**Scientist:** The target is a GNAT family acetyltransferase from Fusobacterium necrophorum: MRLETKRLYLRNWTEEDAEALYHCAKNPKVGPMAGWPAHQNVKESLKIIQDLLLTPYTFALILKEKNEIIGNVSLNIEEENPSSAELGCWMDVPFWGQELGVEALQEIIRLGFEELKLKELWASHFEENQQSRRLQEKCGLRFRYKKENVDCPLIHAVKTKYFNYITREEWLKNERGIAK

The starting nanobody, numbered sequentially, is: QVQLQESGGGLVQAGGSLRLSCAASERLDSLKAMGWFRQGPGKEREFAAAIYIEIDNIYYADSVKGRFTISRDNDKNTVYLQMNSLKPDDTAVYYCAAATKERRRGIRHEELYDYWGQGTQVTVSS

The two are predicted to dock like this:
């Protein structure tokens, strides 16, 4: 599957992308804030692609200007509630602060509500992850609840997580411009 | 409930070809994914090829890439595995598998698939 925004192509990951994934995921400022450790080599990145990223709505973000992978955006439909999905987004540090995350997340939200006809989308962030909080707010997600003492074994930490959401009804209302 | 029936296995000389078929008891477009796994003598079962049905994304194990081709016929509710340039190392029981549920597992993992066929033997002689 392929999606396109003003500055980005979104396409499904392939195993040939392992070196590009490693280049982004080796930076310790990226993964740990989302609950996973920095990648240590290309072989680890290949295994992550094979085990976790070959899902239907998990996309490599390609910056058109450079034709290079700069991050990831995902929509994961809930197993026990298939009308709801979890959003994920991360991006390599050089591309922060350019609204590229907003652009990517807005497109995956459109996919979820417009094409997949989902009823609700949600995302979470660690309490200290203000960048992710602001990104989610800019995309229209609202706070629902927080959860304290969440065990994050992959990074050997206990975190407070915030959970934000948006409904299809809210999204459609905003797209019609009535709330603007 | 999905039932899967494999066919097309058999004995073939090295360098030969076989086509496996897997008929599903449900429409293919009601499934999330279908795939082929294989278990050689004394080995663990391993991924060979699979497809995400709705998005038509196809994946192959490195050991079969370029030699095997997965395809489907929606009218017959059937997925195929065309196996060319067969080697003795391709000798295995080949299992068809189907996924009907959303799961956070990649297509190469057995845990994605909730229905399995009985398997069909492929034997490649030198």
């Amino acid at each position: 599957m392929r999606l396109e925004t003003k500055r980005l192509y979104l396409r499904n990951w392939t195993e040939e992308d392992a070196e590009a994934l490693y280049h982004c995921a080796k930076n310790p400022k990226v993964g740990p804030m989302a609950g996973w450790p920095a990648h240590q080599n290309v072989k680890e990145s290949l295994k992550i692609i094979q085990d976790l990223l070959l899902t239907p709505y998990t996309f490599a973000l390609i910056l058109k200007e450079k034709n290079e992978i700069i991050g990831n955006v995902s929509l994961n439909i809930e197993e026990e509630n298939p009308s709801s999905a979890e959003l994920g987004c991360w991006m390599d540090v050089p591309f922060w602060g350019q609204e590229l995350g907003v652009e990517a997340l807005q497109e995956i939200i459109r996919l979820g509500f417009e094409e997949l006809k989902l009823k609700e989308l949600w995302a979470s962030h660690f309490e200290e992850n203000q960048q992710s909080r602001r990104l989610q707010e800019k995309c229209g997600l609202r706070f629902r609840y927080k959860k304290e003492n969440v065990d994050c074994p992959l990074i050997h930490a206990v975190k407070t997580k915030y959970f934000n959401y948006i409904t299809r009804e809210e999204w459609l209302k905003n797209e019609r411009g009535i709330a603007k | 409930q999905v039932q899967l029936q494999e066919s097309g296995g058999g004995l073939v000389q090295a360098g030969g070809s076989l086509r496996l078929s897997c008929a599903a008891s449900e429409r293919l477009d009601s499934l999330k994914a279908m795939g082929w796994f294989r278990q050689g003598p004394g080995k663990e079962r391993e991924f060979a090829a699979a497809i995400y049905i709705e998005i038509d994304n196809i994946y192959y194990a490195d050991s079969v890439k370029g030699r095997f081709t997965i395809s489907r016929d929606n009218d017959k509710n059937t997925v195929y595995l065309q196996m060319n340039s067969l080697k003795p190392d391709d000798t295995a029981v080949y299992y068809c598998a189907a996924a009907t549920k959303e799961r956070r597992r990649g297509i190469r993992h057995e845990e994605l698939y909730d229905y399995w066929g009985q398997g069909t033997q492929v034997t490649v002689s030198s």

All structures and binding outcomes here are computed, not measured.

What happens with N57S in the binder's CDR2 and R108Y in its CDR3?

**Colleague:** That variant underperforms the start badly in silico. Originally, Asn57 hydrogen-bonds to the target's Asn12 and Met1 backbone, while Arg108 forms a salt bridge with target Glu15. Losing these polar links may matter, but the variant has no reliable pose to inspect.

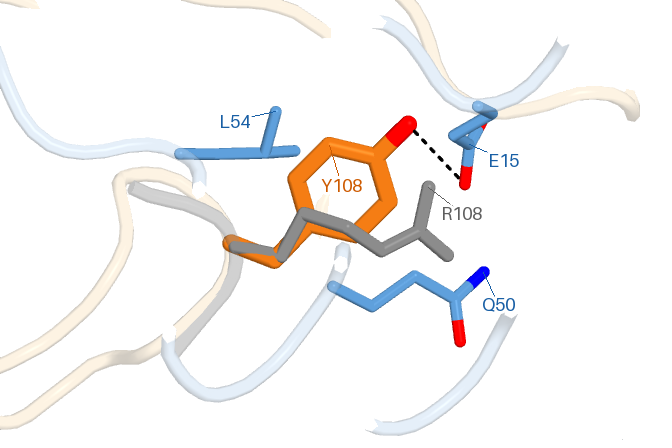
R108Y is shown with the old side chain gray, the new one orange, and target Glu15, Gln50 and Leu54 blue. These views use one predicted model apiece and draw its polar contacts as dashes; the text goes by what most predictions agree on, which may be fewer bonds.

**Scientist:** What about Y52P in CDR2 with G106N in CDR3?

**Colleague:** It underperforms by a wide margin, and its placement is uncertain. In the start, Tyr52 lies against target Leu54, Thr55 and Pro56 and hydrogen-bonds to Leu54's backbone; Gly106 bonds backbone to backbone with target Asp51. Proline lacks tyrosine's reach, and asparagine may crowd the glycine's site.

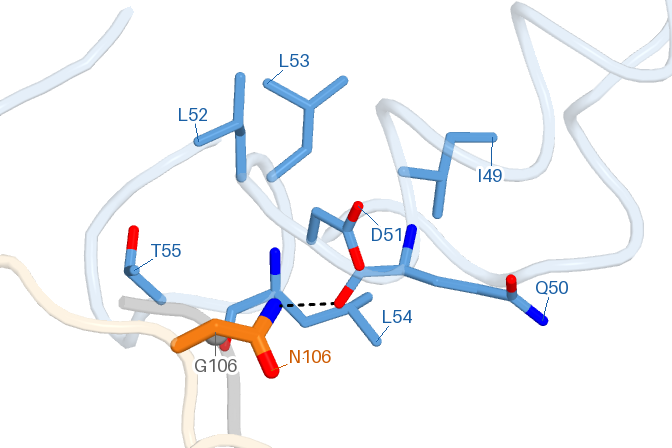
G106N appears beside target residues Ile49 through Thr55.

**Scientist:** And R104K with G106R, both in CDR3?

**Colleague:** This pair heavily underperforms too. Arg104 forms salt bridges with target Glu78 and Glu86, which lysine's smaller charged group may struggle to span. Replacing glycine could equally be responsible, and no dependable complex emerges to settle it.

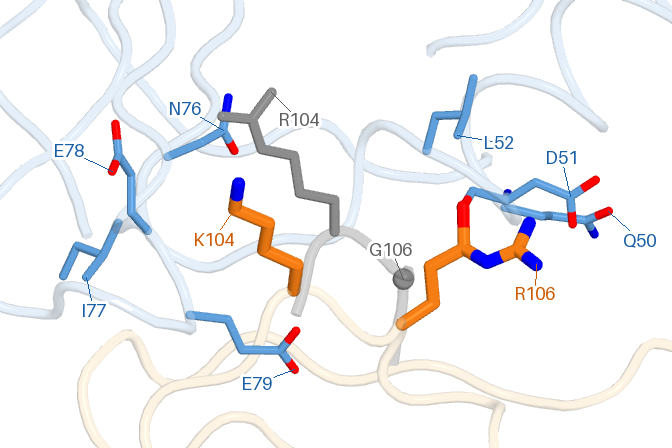
R104K and G106R are drawn with target Asp51, Asn76 and Glu78.

**Scientist:** How do Y59R in CDR2 and E102I in CDR3 fare?

**Colleague:** They underperform severely, without a convincing binding mode. Tyr59 originally rests on target Leu54, and Glu102 on target Ile77. Charged arginine may be a poor partner for that leucine.

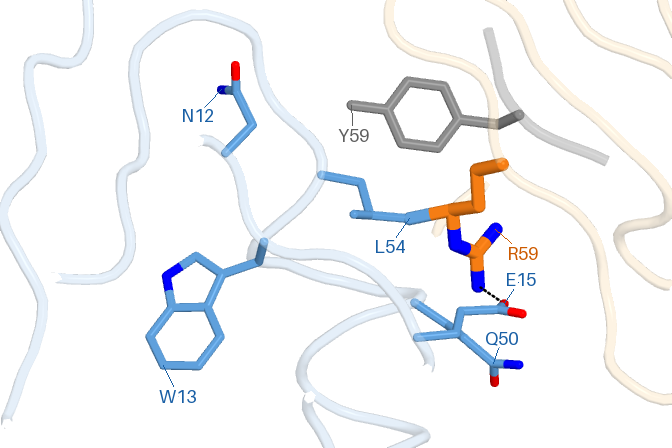
Y59R is shown near target Asn12, Glu15 and Leu54.

**Scientist:** And valine at both, Y59V and E102V?

**Colleague:** Again the variant greatly underperforms, leaving the start as the incumbent. Valine may be too short to replace Tyr59 against target Leu54, though the new contacts cannot be reliably placed.

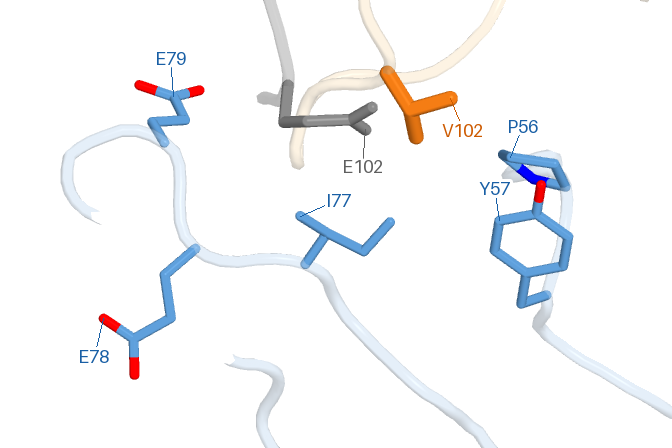
E102V appears with target Pro56, Tyr57 and Ile77.

**Scientist:** What do E102F and R105V do in CDR3?

**Colleague:** Together they outperform the start in silico and are carried forward. Phe102 keeps the contact with target Ile77 and adds Pro56 and Tyr57, suggesting that a ring suits this largely nonpolar patch. Binder Arg103 also settles against target Glu79. Val105, like the arginine before it, only grazes target Asp51 and Thr55.

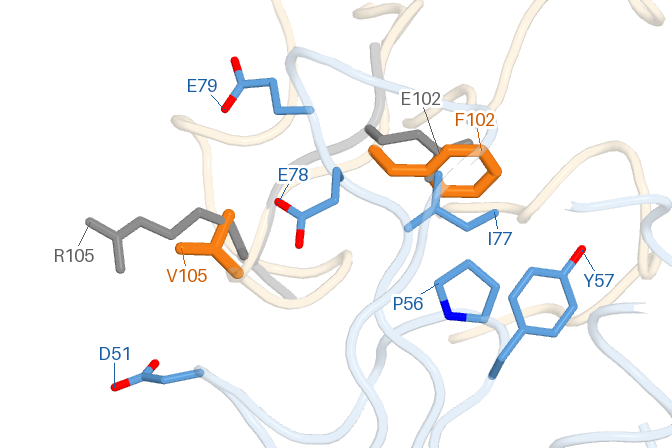
E102F and R105V are shown with target Asp51, Pro56, Tyr57 and Ile77.

**Scientist:** From there, what about F102Y and R108L?

**Colleague:** This variant outperforms the incumbent and replaces it. Tyr102 covers the same patch as phenylalanine. Leu108 gives up the salt bridge to target Glu15 but still meets Gln50 and Leu54, so nonpolar contact may suffice there. Binder Ile55 loses touch with target Met1. These contacts don't readily explain the gain.

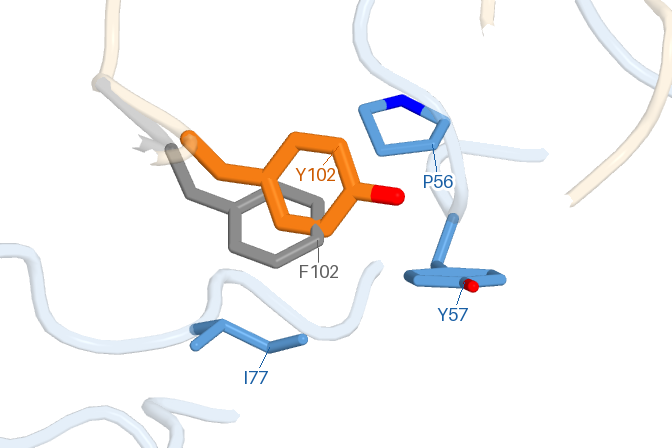
F102Y is drawn beside target Pro56, Tyr57 and Ile77.

**Scientist:** How about I55T in CDR2 with H109S in CDR3?

**Colleague:** It comes out about level, so the incumbent stays. Thr55 retains target Tyr57 but loses Pro56, and Ser109 has no lasting contact where histidine hydrogen-bonds to target Asp51. Why these losses cost so little is unclear.

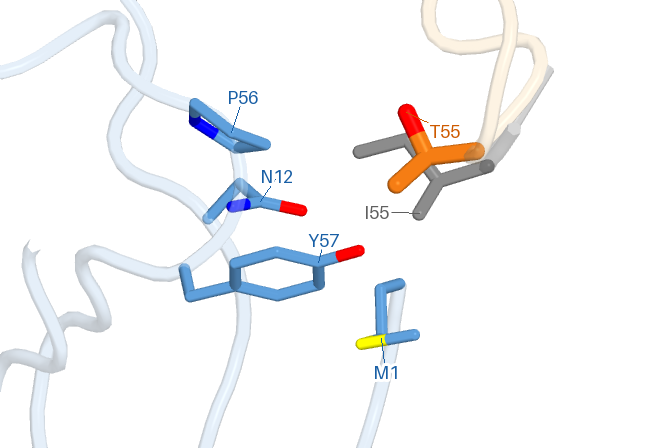
I55T appears with target Met1, Asn12, Pro56 and Tyr57.

**Scientist:** And I55V with L108R?

**Colleague:** That combination underperforms. Val55 still touches target Pro56 and Tyr57, and Arg108 recovers the salt bridge to target Glu15. The smaller valine may fit less snugly, or arginine may suit the surface less than leucine. A restored salt bridge is no guarantee of improvement.

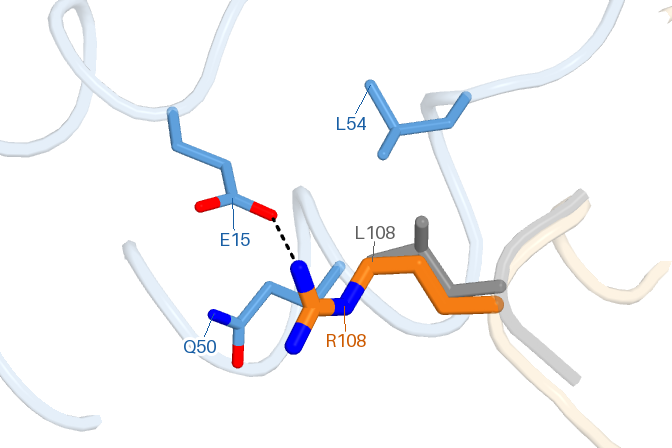
L108R is shown with target Glu15, Gln50 and Leu54.

**Scientist:** What comes of R103Q and G106Y in CDR3?

**Colleague:** They underperform drastically, yielding no trustworthy pose. Neutral glutamine cannot reproduce Arg103's salt bridge to target Glu79, and a bulky tyrosine may obstruct the backbone bond between position 106 and target Asp51.

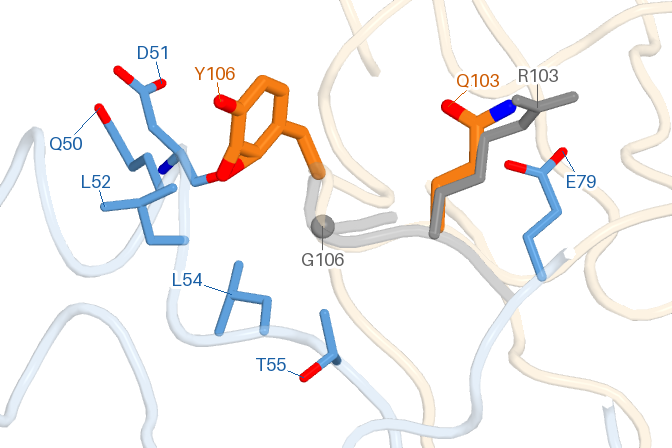
G106Y and R103Q appear with target Asp51, Thr55 and Glu79.

**Scientist:** What about R103K and H109K?

**Colleague:** The lysine pair outperforms the incumbent in silico, and both changes are kept. Lys109 replaces histidine's hydrogen bond to target Asp51 with a salt bridge, despite sitting near the target's positive Lys47. Lys103 stays against target Glu79 but loses its salt bridge. The new charge pairing plausibly helps, although neither change is tested alone.

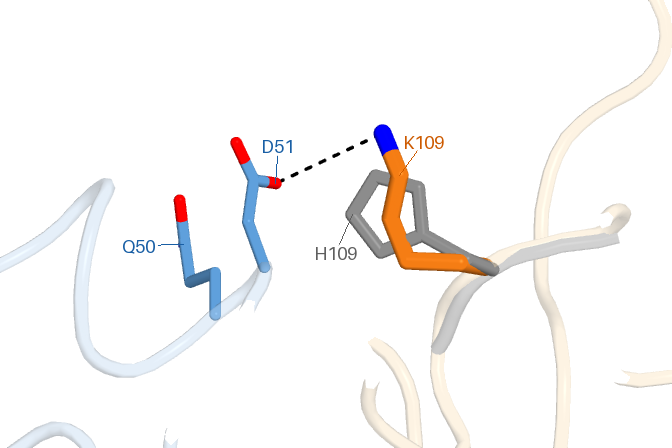
H109K is drawn beside target Gln50 and Asp51.

**Scientist:** And the CDR3 neighbours G106Y and I107E?

**Colleague:** Here the variant underperforms sharply and cannot be placed with confidence. The incumbent's Gly106 and Ile107 bond through their backbones to those of target Asp51 and Leu54, respectively. Added bulk and charge may disrupt that close approach.

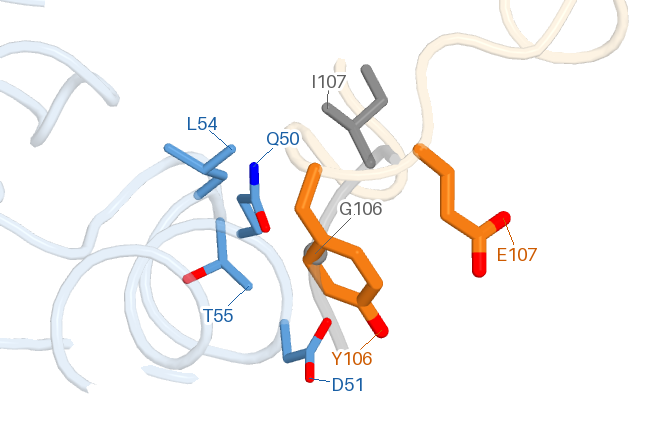
G106Y and I107E are shown with target Asp51, Leu54 and Thr55.

**Scientist:** How does Y59L with V105I compare?

**Colleague:** It underperforms. Leu59 still meets target Leu54, and position 105 remains peripheral. However, binder Asn57 loses its hydrogen bond to target Asn12, and binder Asp62 comes near the similarly charged target Glu16, suggesting an unfavorable shift around CDR2.

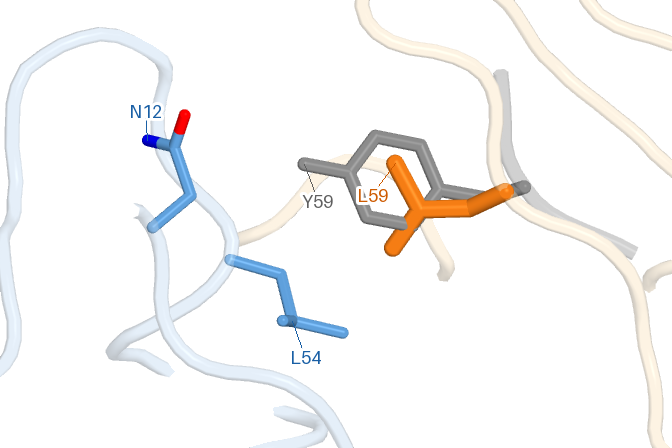
Y59L appears beside target Asn12 and Leu54.

**Scientist:** What happens with N57W and L108Y?

**Colleague:** By a large margin, they underperform. Trp57 lies against target Asn12 and Leu54 but forfeits asparagine's hydrogen bonds. Tyr108 keeps leucine's contacts and adds a hydrogen bond to target Glu15. The lost bonds at 57 may outweigh that addition, or the larger rings may fit poorly.

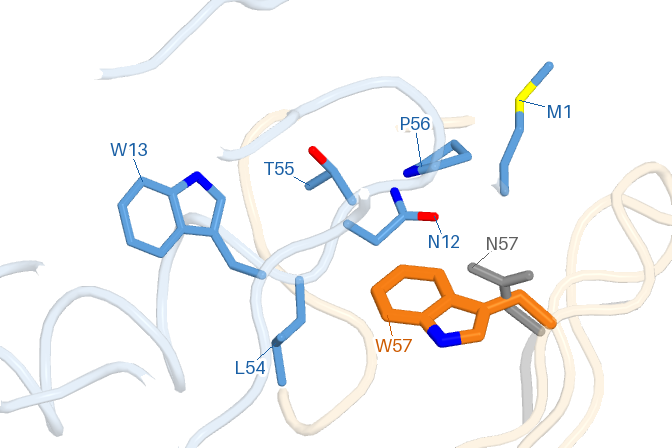
N57W is shown with target Met1, Asn12 and Leu54.

**Scientist:** And Y59F with V105M?

**Colleague:** This variant underperforms in silico. Phe59 preserves the contact with target Leu54, and Met105, like valine, only brushes target Asp51 and Thr55. The contacts leave the decline unexplained.

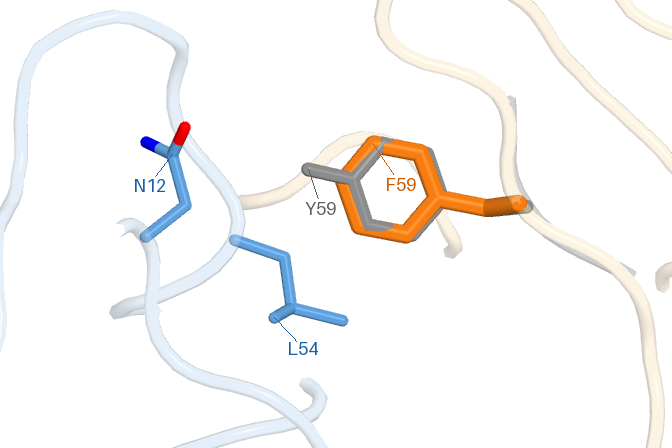
Y59F is drawn with target Asn12 and Leu54.

**Scientist:** Which design is best overall?

**Colleague:** The incumbent carrying E102Y, R103K, R105V, R108L and H109K far outperforms the start in silico, with a confidently predicted interface: QVQLQESGGGLVQAGGSLRLSCAASERLDSLKAMGWFRQGPGKEREFAAAIYIEIDNIYYADSVKGRFTISRDNDKNTVYLQMNSLKPDDTAVYYCAAATKYKRVGILKEELYDYWGQGTQVTVSS

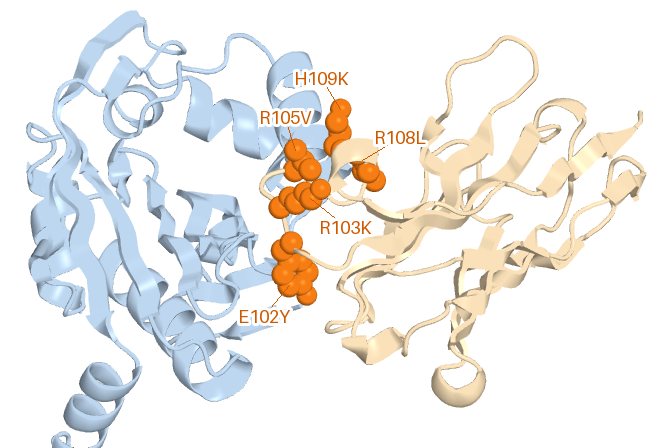
The whole complex shows the target pale blue, the binder pale orange, and side chains differing from the start as orange spheres.

**Scientist:** What does this target want from a binder?

**Colleague:** Changes come in pairs, so individual preferences are inferences. In CDR3, the predictions favor an aromatic residue at 102 against target Pro56 and Ile77, leucine at 108 against target Gln50 and Leu54, and lysine at 109 beside target Asp51. They favor retaining Arg104 for target Glu78 and Glu86, along with the backbone bonds of Gly106 and Ile107. Lysine is accommodated at 103, as is valine at 105.

In CDR2, they favor keeping Tyr52 and Tyr59 on target Leu54, with Asn57 hydrogen-bonding to target Met1 and Asn12. Every variant replacing binder Tyr52, Asn57, Tyr59, Arg104, Gly106 or Ile107 underperforms, so the predictions argue against disturbing them, especially by adding bulk at 106.